# Design review: a nanobody against a universal stress protein

The target is a universal stress protein from Rhodospirillales.

Target sequence: MNDAQTANSDKEFVFLCVVDKSPELSRALRFSCQRAKRVGGRVALVHVIQPAEFQHWMAIGDLMEEEAREEAEALLAENSDRVVQATGKTPIVHLLHGDTSEELLKLIDEDKTICLLVLGAATGKDGPGPLVSYFVDKSAGRLHIPVTVVPGNMTDEEIDNIT

Starting nanobody, numbered sequentially along the chain: QVQLVESGGGLVQAGGSLRLSCAASGFTFSIVIMGWYRQAPGKEREFVAAISVDSGRTYYADSVKGRFTISRDNAKNTVYLQMNSLKPEDTAVYYCAVLAEDYSLGGRFNLYWGQGTQVTVSS

Folding the sequences together gives this model.
Amino acid sequence: MNDAQTANSDKEFVFLCVVDKSPELSRALRFSCQRAKRVGGRVALVHVIQPAEFQHWMAIGDLMEEEAREEAEALLAENSDRVVQATGKTPIVHLLHGDTSEELLKLIDEDKTICLLVLGAATGKDGPGPLVSYFVDKSAGRLHIPVTVVPGNMTDEEIDNIT
Amino acid sequence: QVQLVESGGGLVQAGGSLRLSCAASGFTFSIVIMGWYRQAPGKEREFVAAISVDSGRTYYADSVKGRFTISRDNAKNTVYLQMNSLKPEDTAVYYCAVLAEDYSLGGRFNLYWGQGTQVTVSS
């Protein structure tokens, strides 16, 4: 059960995948799972609820936030099942509250096993999405790990061929 | 900058109907929730209705449930308020509201208002 391991032998390579309802999530998730399998690492799923979205709606805001939490939990559970099916390992799951960019940076700083942030990019007329724009454009120098941006229109075969 | 253009207000007899529209534009930020508030003369501004970004959830003040219906067209960033069975106590200026980020607060969200549209319900 307990074995004597060096500190380095307990290190995991964790691929952090941001989970939302976007269609490009499936591409980022597949990439993350394939990479984790290849190196014997693990997938972490994260969703951030931003309380500021609800605070201005007074008492109705409390109801809105609770419903958002329920949806986030269901979304994380659904994608956790997909990770288990794809990798055979239970993902690390984070449901965070705060500003999305700040909470992600804090998590990455606090958990040094996270080696890669994986994002899906929207392919429509409105650009790649706000989180991709933030981490590629506005805060590229503030990350201590690489970011991989997976186009939302990549096929399973295309993703599998590069992972 | 956030810009909100309300329309559809007017004078209507009790029991009548009106449909309000609000076109929102000028965003450099995500829109999460859109909705309506109203303010009667001498009263504080009060919540009327709100709708989620994906239109999956709607929220109403108790005083308008069953009579008012909020909807949105995300392609146009437009929210609608269908008001049926209007009562004199529904007389107010109706304000469109939208949630947008405020850079001066470090990207925190603020609720923004339009100029309002007058709804008057006569007996």

All structures and binding effects described here are computed estimates that have not been tested by experiment.

## The CDR loops and the target's Q50 to W57 stretch

The S30R, S52R, P-for-L variant at position 105 (L105P) was predicted to be a stronger binder than the starting design. None of the three original residues had a steady hold on the target. In CDR2, the binder's new R52 reached a target helix, packing against A68 and forming a salt bridge with E71. R30 in CDR1 made no lasting contact, and P105 in CDR3 only grazed target K138. The salt bridge was the likeliest source of the gain, although no edit was tested alone. All three were carried into the working design.

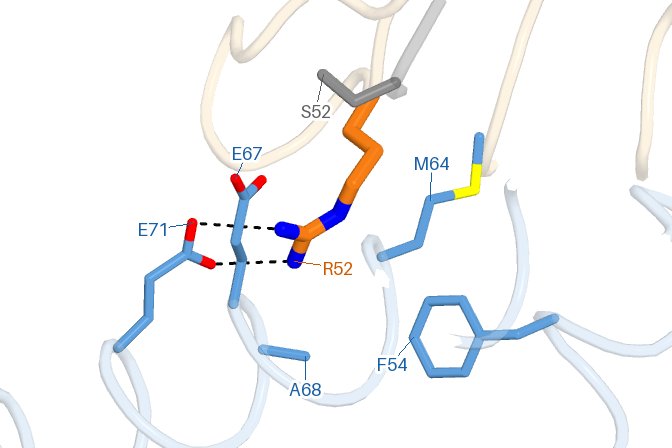
S52R near target F54, M64, E67, A68 and E71, with the old side chain in gray, the new one in orange and target residues in blue. Throughout, dashed lines are the polar contacts of just the one model drawn; a bond that most other predictions lack is treated as absent in the text.

Following E101Q in CDR3, the binder was expected to bind about as tightly as the working design. The glutamate had hydrogen-bonded to target Q50, whereas the glutamine only brushed Q50 and P130. Neither that bond nor the charge appeared to matter much, and E101 stayed.

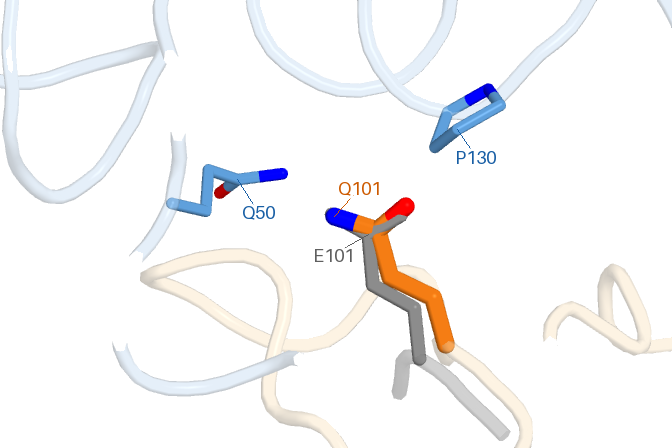
E101Q beside target Q50 and P130.

After R108Y, F109N and L111S, all in CDR3, the predicted affinity was far lower. The binder's R108 had formed a salt bridge with target D99, F109 had rested on Q50, A52 and E53, and L111 had covered H56 and W57. The variant could not be placed on the target with confidence. Removing a charge pair and two hydrophobic side chains plausibly left the loop too little to hold with, but the individual costs were unknown. The edits were dropped.

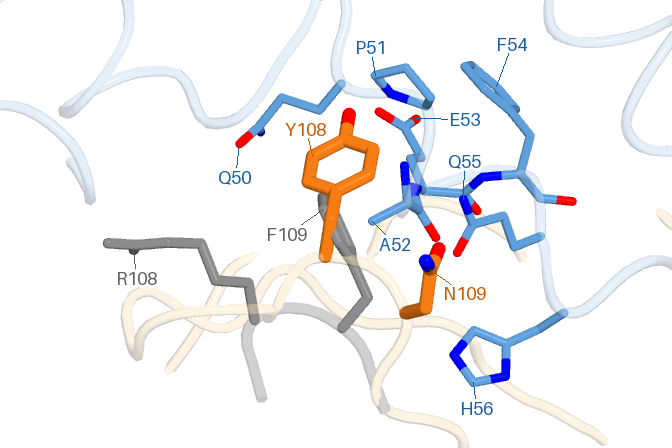
F109N and R108Y laid onto the earlier design's pose, with target Q50 through H56.

The computed verdict on I33L in CDR1 was strongly destabilizing for binding. The binder's isoleucine had packed against target W57 and M64, and with leucine no reliable pose emerged. The two side chains match in size and hydrophobicity but branch at different carbons, which suggested that shape mattered here. I33 was retained.

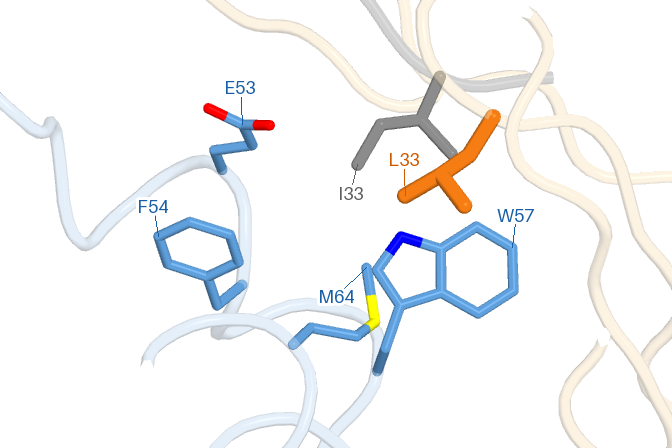
I33L with target E53, F54, W57 and M64.

The F109I variant was modelled as a stronger binder than the working design. Isoleucine at this CDR3 position lay against the same target residues as phenylalanine: Q50, A52 and E53. Elsewhere, the binder's R30 gained a salt bridge with target E53, while its E101 came close to that same negative charge. A more compact hydrophobic side chain may have let the loops settle better around E53. F109I joined the working design.

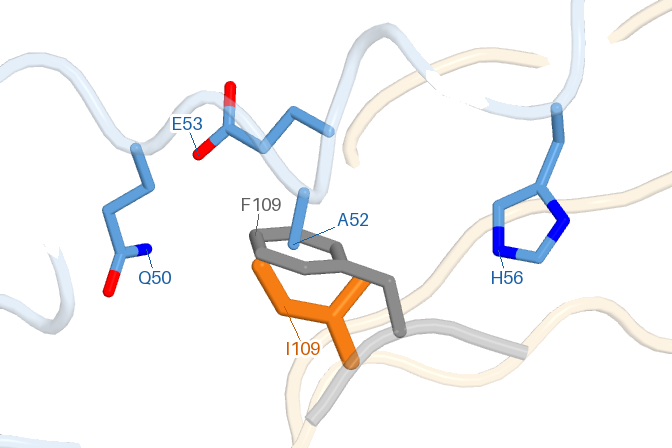
F109I with target Q50, A52, E53 and H56.

Following R30Y, I109F and L111D, the binder was predicted to bind far less tightly. These edits removed the R30 salt bridge to target E53, undid the previous gain, and put a carboxylate where leucine had packed on target H56 and W57. No dependable pose was found. Phenylalanine at 109 had supported one earlier, so suspicion fell more on the other two edits or on the combination. None was kept.

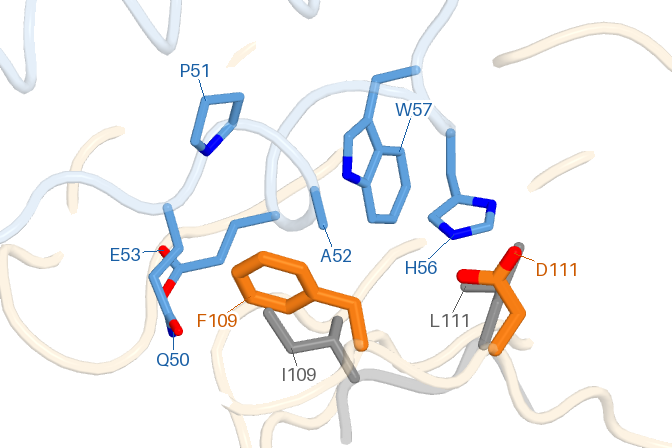
I109F and L111D laid onto the earlier design's pose, with target Q50, P51, A52, E53, H56 and W57.

## The base and middle of CDR3

After L99T, the predicted affinity was much higher. The binder's leucine had packed against target E53 and H56. Threonine kept the E53 contact, gave up H56 and formed a hydrogen bond with W57. New packing also appeared between binder I33 and target F54, binder D54 and target K21, and binder A97 and target W57. A smaller side chain with a hydroxyl seemed to supply a polar partner for the tryptophan while letting the surrounding surfaces close up. L99T was carried forward.

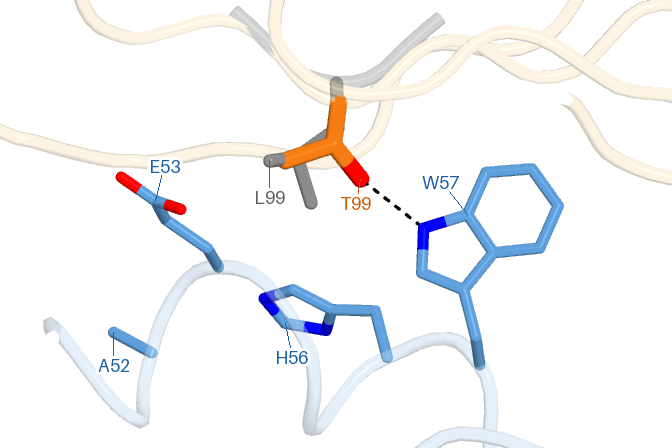
L99T with target A52, E53, H56 and W57.

Taken together, S55T, I109S and L111N were computed to be strongly destabilizing for binding. In CDR2, T55 only skimmed target K21 and E71, as serine had. The binder's S109 hydrogen-bonded to target Q50 and still touched A52 and E53, but N111 kept only H56 and lost W57. Binder Y103 picked up target T100, while the R30 salt bridge to target E53 and the D54 packing on target K21 disappeared. The new polar contact apparently could not repay the lost hydrophobic surface, and the variant was set aside.

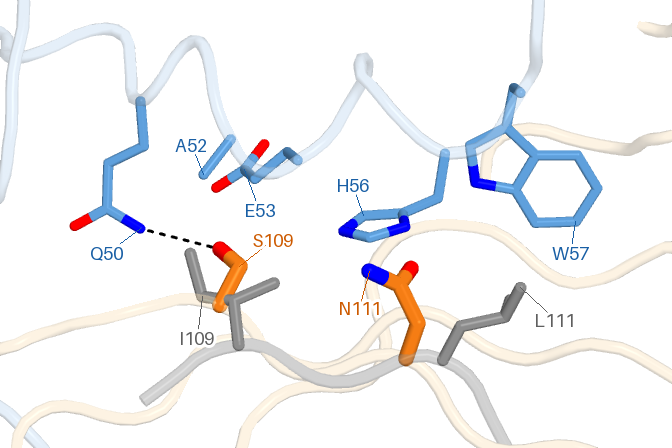
I109S and L111N with target Q50, A52, E53, H56 and W57.

The variant combining I33L, V98I and G106F was predicted to be a weaker binder than the working design. This time the binder's L33 had a pose, and it packed on target F54, W57 and M64 just as isoleucine did. I98 lost valine's faint contact with W57, and F106 barely reached target S101 and Y134. Binder R52 also came off target M64, and binder D54 stopped packing on K21. The loss was consistent with a preference for isoleucine at 33, though it could not be assigned to that edit. All three were discarded.

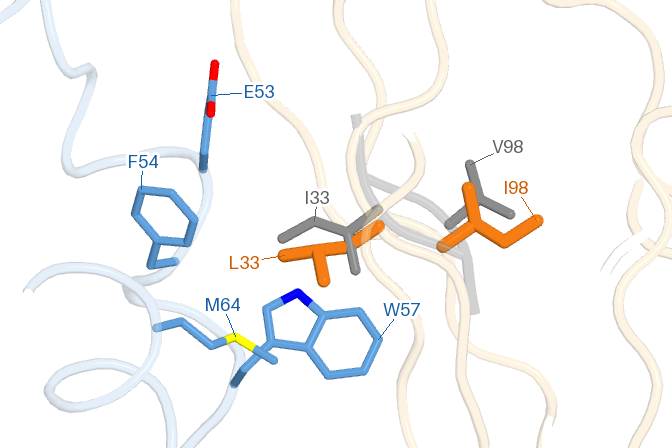
I33L and V98I with target E53, F54, W57 and M64.

Following Y103S, the binder was expected to bind less tightly. Its tyrosine had lain against target G129 and P130 and made a backbone hydrogen bond with K138, whereas serine held no steady contact. Binder T99 gained packing on target W57, but I109 lost Q50 and L111 lost W57. The broad ring probably helped brace CDR3, and Y103 stayed.

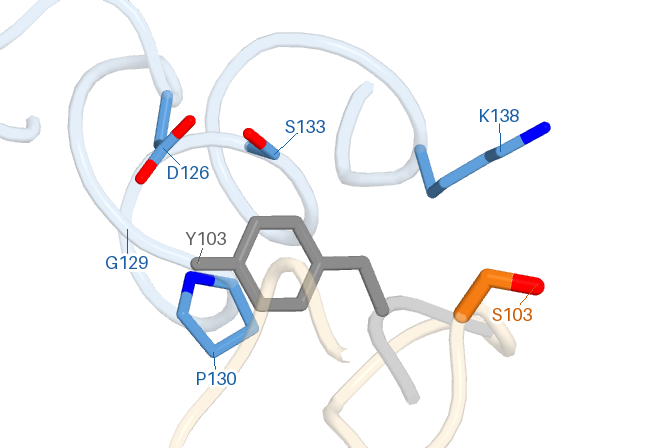
Y103S with target D126, G129, P130, S133 and K138.

After S55Q, P105D and L111I, the modelled affinity was far lower. The binder's Q55 improved on serine's marginal contact by packing against target E71 and hydrogen-bonding to it. D105 lost proline's light touch on K138, and I111 retained H56 but not W57. Binder D54 again lost its packing on target K21. The missing tryptophan contact may have contributed, as may a less rigid loop without proline, but the contacts did not fully explain so large a drop. The edits were not adopted.

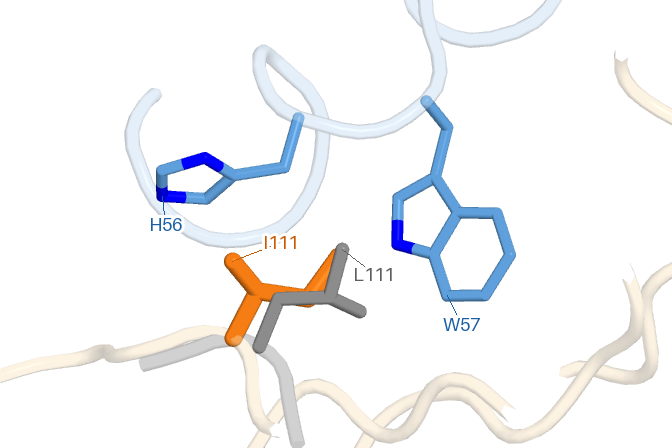
L111I with target H56 and W57.

The predicted effect of V98D on binding was roughly neutral. Valine and aspartate both barely met target W57. In CDR1, binder F27 gained packing on target D126 and F29 on G129 and P130, while Y103 lost those last two partners and I109 lost Q50. These shifts may have offset one another. The working design kept V98.

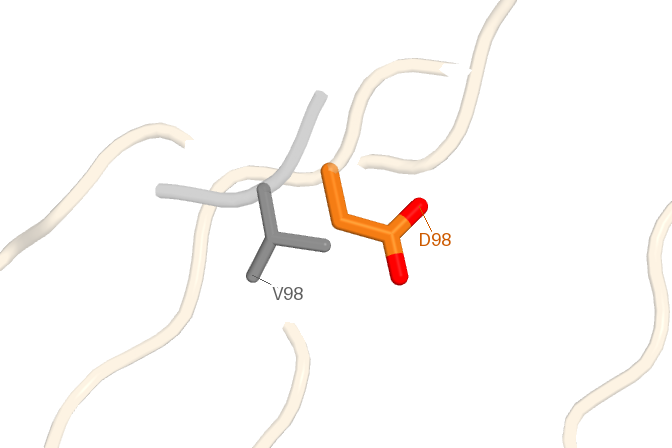
V98D, with no target residue near enough to be drawn.

## CDR2 and the target helix around E67

The R52G, R57Q and L111A variant was predicted to be a far weaker binder than the working design. The binder's R52 had packed on target M64 and A68 and paired with E71, while R57 had formed salt bridges with both E67 and E71. Glycine and glutamine only grazed E67. A111 lost target W57, and binder D54 no longer packed on K21. Stripping the positive charge from this acidic helix face was a likely cause, though the alanine edit could have shared the blame. Nothing was carried forward.

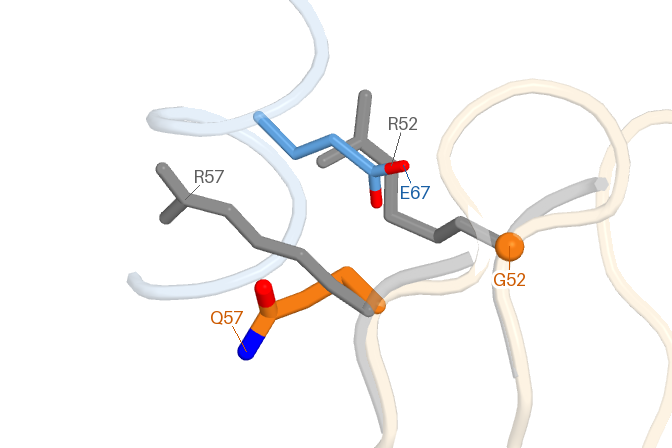
R52G and R57Q near target E67, with the old binder laid onto the new pose.

Following Y59R, the binder was computed to bind much less tightly. Its tyrosine had spread across target I60, L63, M64 and E67 and hydrogen-bonded to E67. Arginine formed a salt bridge with E67 but packed only on L63. Even beside a glutamate, added charge was apparently a poor substitute for a ring covering the hydrophobic patch. Y59 was retained.

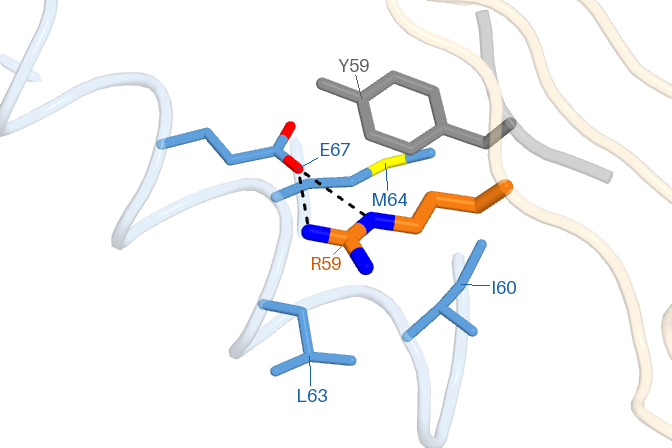
Y59R with target I60, L63, M64 and E67.

After G35D, R52K and Y59M, the predicted affinity was far lower, and the model found no convincing pose. The binder's G35 in CDR1 had sat at the edge of target W57, where an aspartate might introduce both crowding and a buried charge. Lysine kept the charge that R52 had offered E71, but with less reach, and methionine lacked the ring and hydroxyl that Y59 had used on the target helix. Any of these could have contributed, and all were dropped.

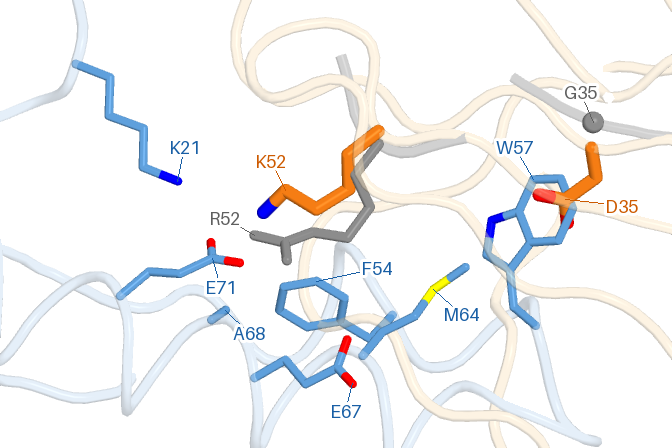
R52K and G35D laid onto the earlier design's pose, with target K21, F54, W57, M64, E67, A68 and E71.

## CDR3 positions 104 to 109 and CDR2 position 52

G106R was judged neutral for predicted binding. Neither glycine nor arginine at this CDR3 position touched the target steadily, so the long side chain presumably had room away from the interface. G106 stayed.

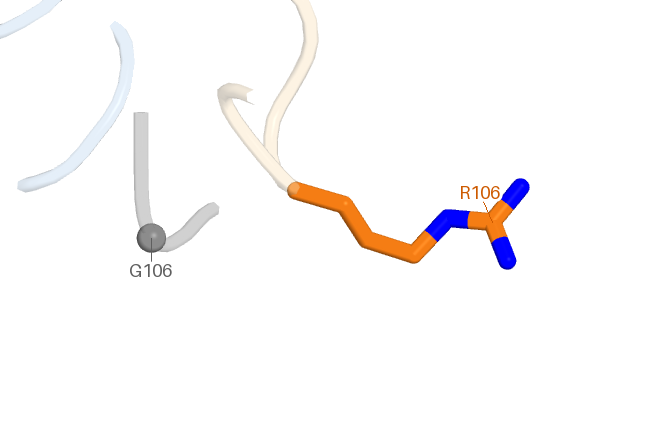
G106R with the old binder laid onto the new pose and no target residue close enough to show.

The R52Y, S104Q and I109D variant was modelled as a much weaker binder than the working design. The binder's Y52 lost the salt bridge to target E71 and only brushed M64, while Q104 traded a faint contact with target K138 for one with D99. D109 left Q50, A52 and E53 and merely grazed H56, perhaps repelled by E53. Binder Y37 gained a hydrogen bond to the backbone of target M58, but the R30 salt bridge, I33 packing on target F54 and D54 packing on target K21 were lost. The edits were left out.

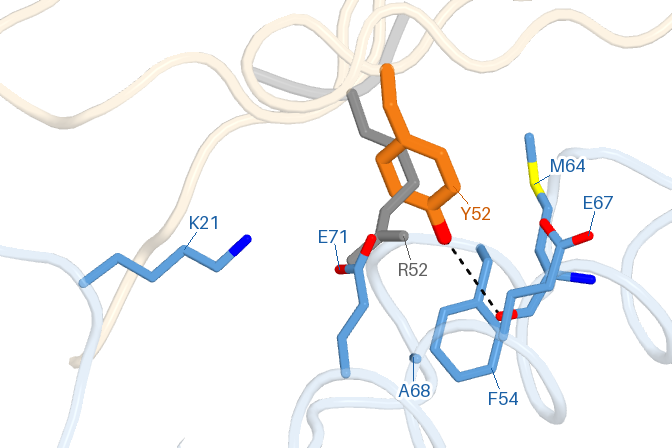
R52Y with target K21, F54, M64, E67, A68 and E71.

Following I109H, the binder was predicted to bind less tightly. Histidine kept the packing on target Q50, A52 and E53 and added a backbone hydrogen bond with H56. However, binder T99 lost its packing on E53 and Y103 came off G129. As with phenylalanine, a ring here seemed to suit the neighboring contacts less well than isoleucine, which stayed.

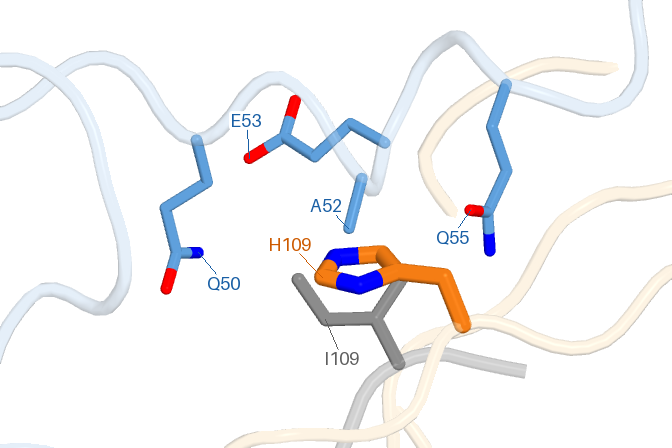
I109H with target Q50, A52, E53 and Q55.

## What the target wants from a binder

The best design carried S30R, S52R, L99T, L105P and F109I. It had a confidently modelled interface and was predicted to bind far better than the starting nanobody.

Final sequence: QVQLVESGGGLVQAGGSLRLSCAASGFTFRIVIMGWYRQAPGKEREFVAAIRVDSGRTYYADSVKGRFTISRDNAKNTVYLQMNSLKPEDTAVYYCAVTAEDYSPGGRINLYWGQGTQVTVSS

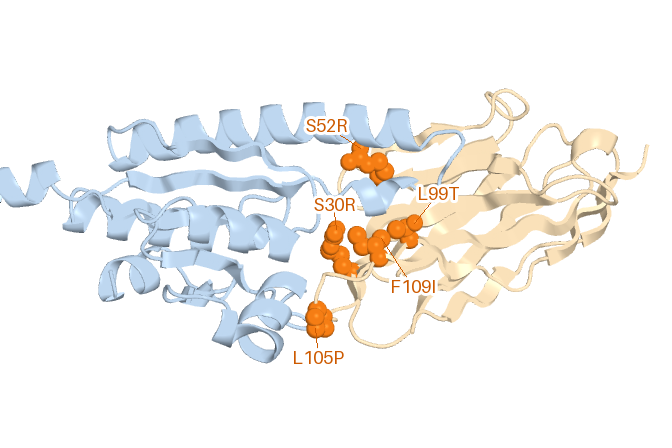
The whole final complex, with the target in pale blue, the binder in pale orange and side chains that differ from the start as orange spheres.

The predictions favored a close, mostly hydrophobic fit around target W57, supplied by binder I33, A50, A97, L111 and the framework residues Y37 and F47. Small, polar T99 completed that fit with a hydrogen bond and gave the largest predicted gain. Isoleucine was preferred to leucine at 33. Every variant that replaced L111 fared far worse, although each also carried other edits.

On the target helix, the models favored binder Y59 over the hydrophobic I60, L63 and M64, with R52 and R57 meeting the acidic E67 and E71. The evidence for those arginines came from contacts and combined edits. Further salt bridges joined binder R30 to target E53 and binder D54 to target K21. In CDR3, compact, hydrophobic I109 suited target Q50 to E53, and the Y103 ring suited G129 and P130. Binder positions 98, 101 and 106 each tolerated a substitution without predicted benefit.

The predictions argued against shrinking Y103, putting rings or polar side chains at 109, and removing the CDR2 arginines. They also argued against trading hydrophobic packing for a new hydrogen bond or salt bridge at binder positions 59 and 109.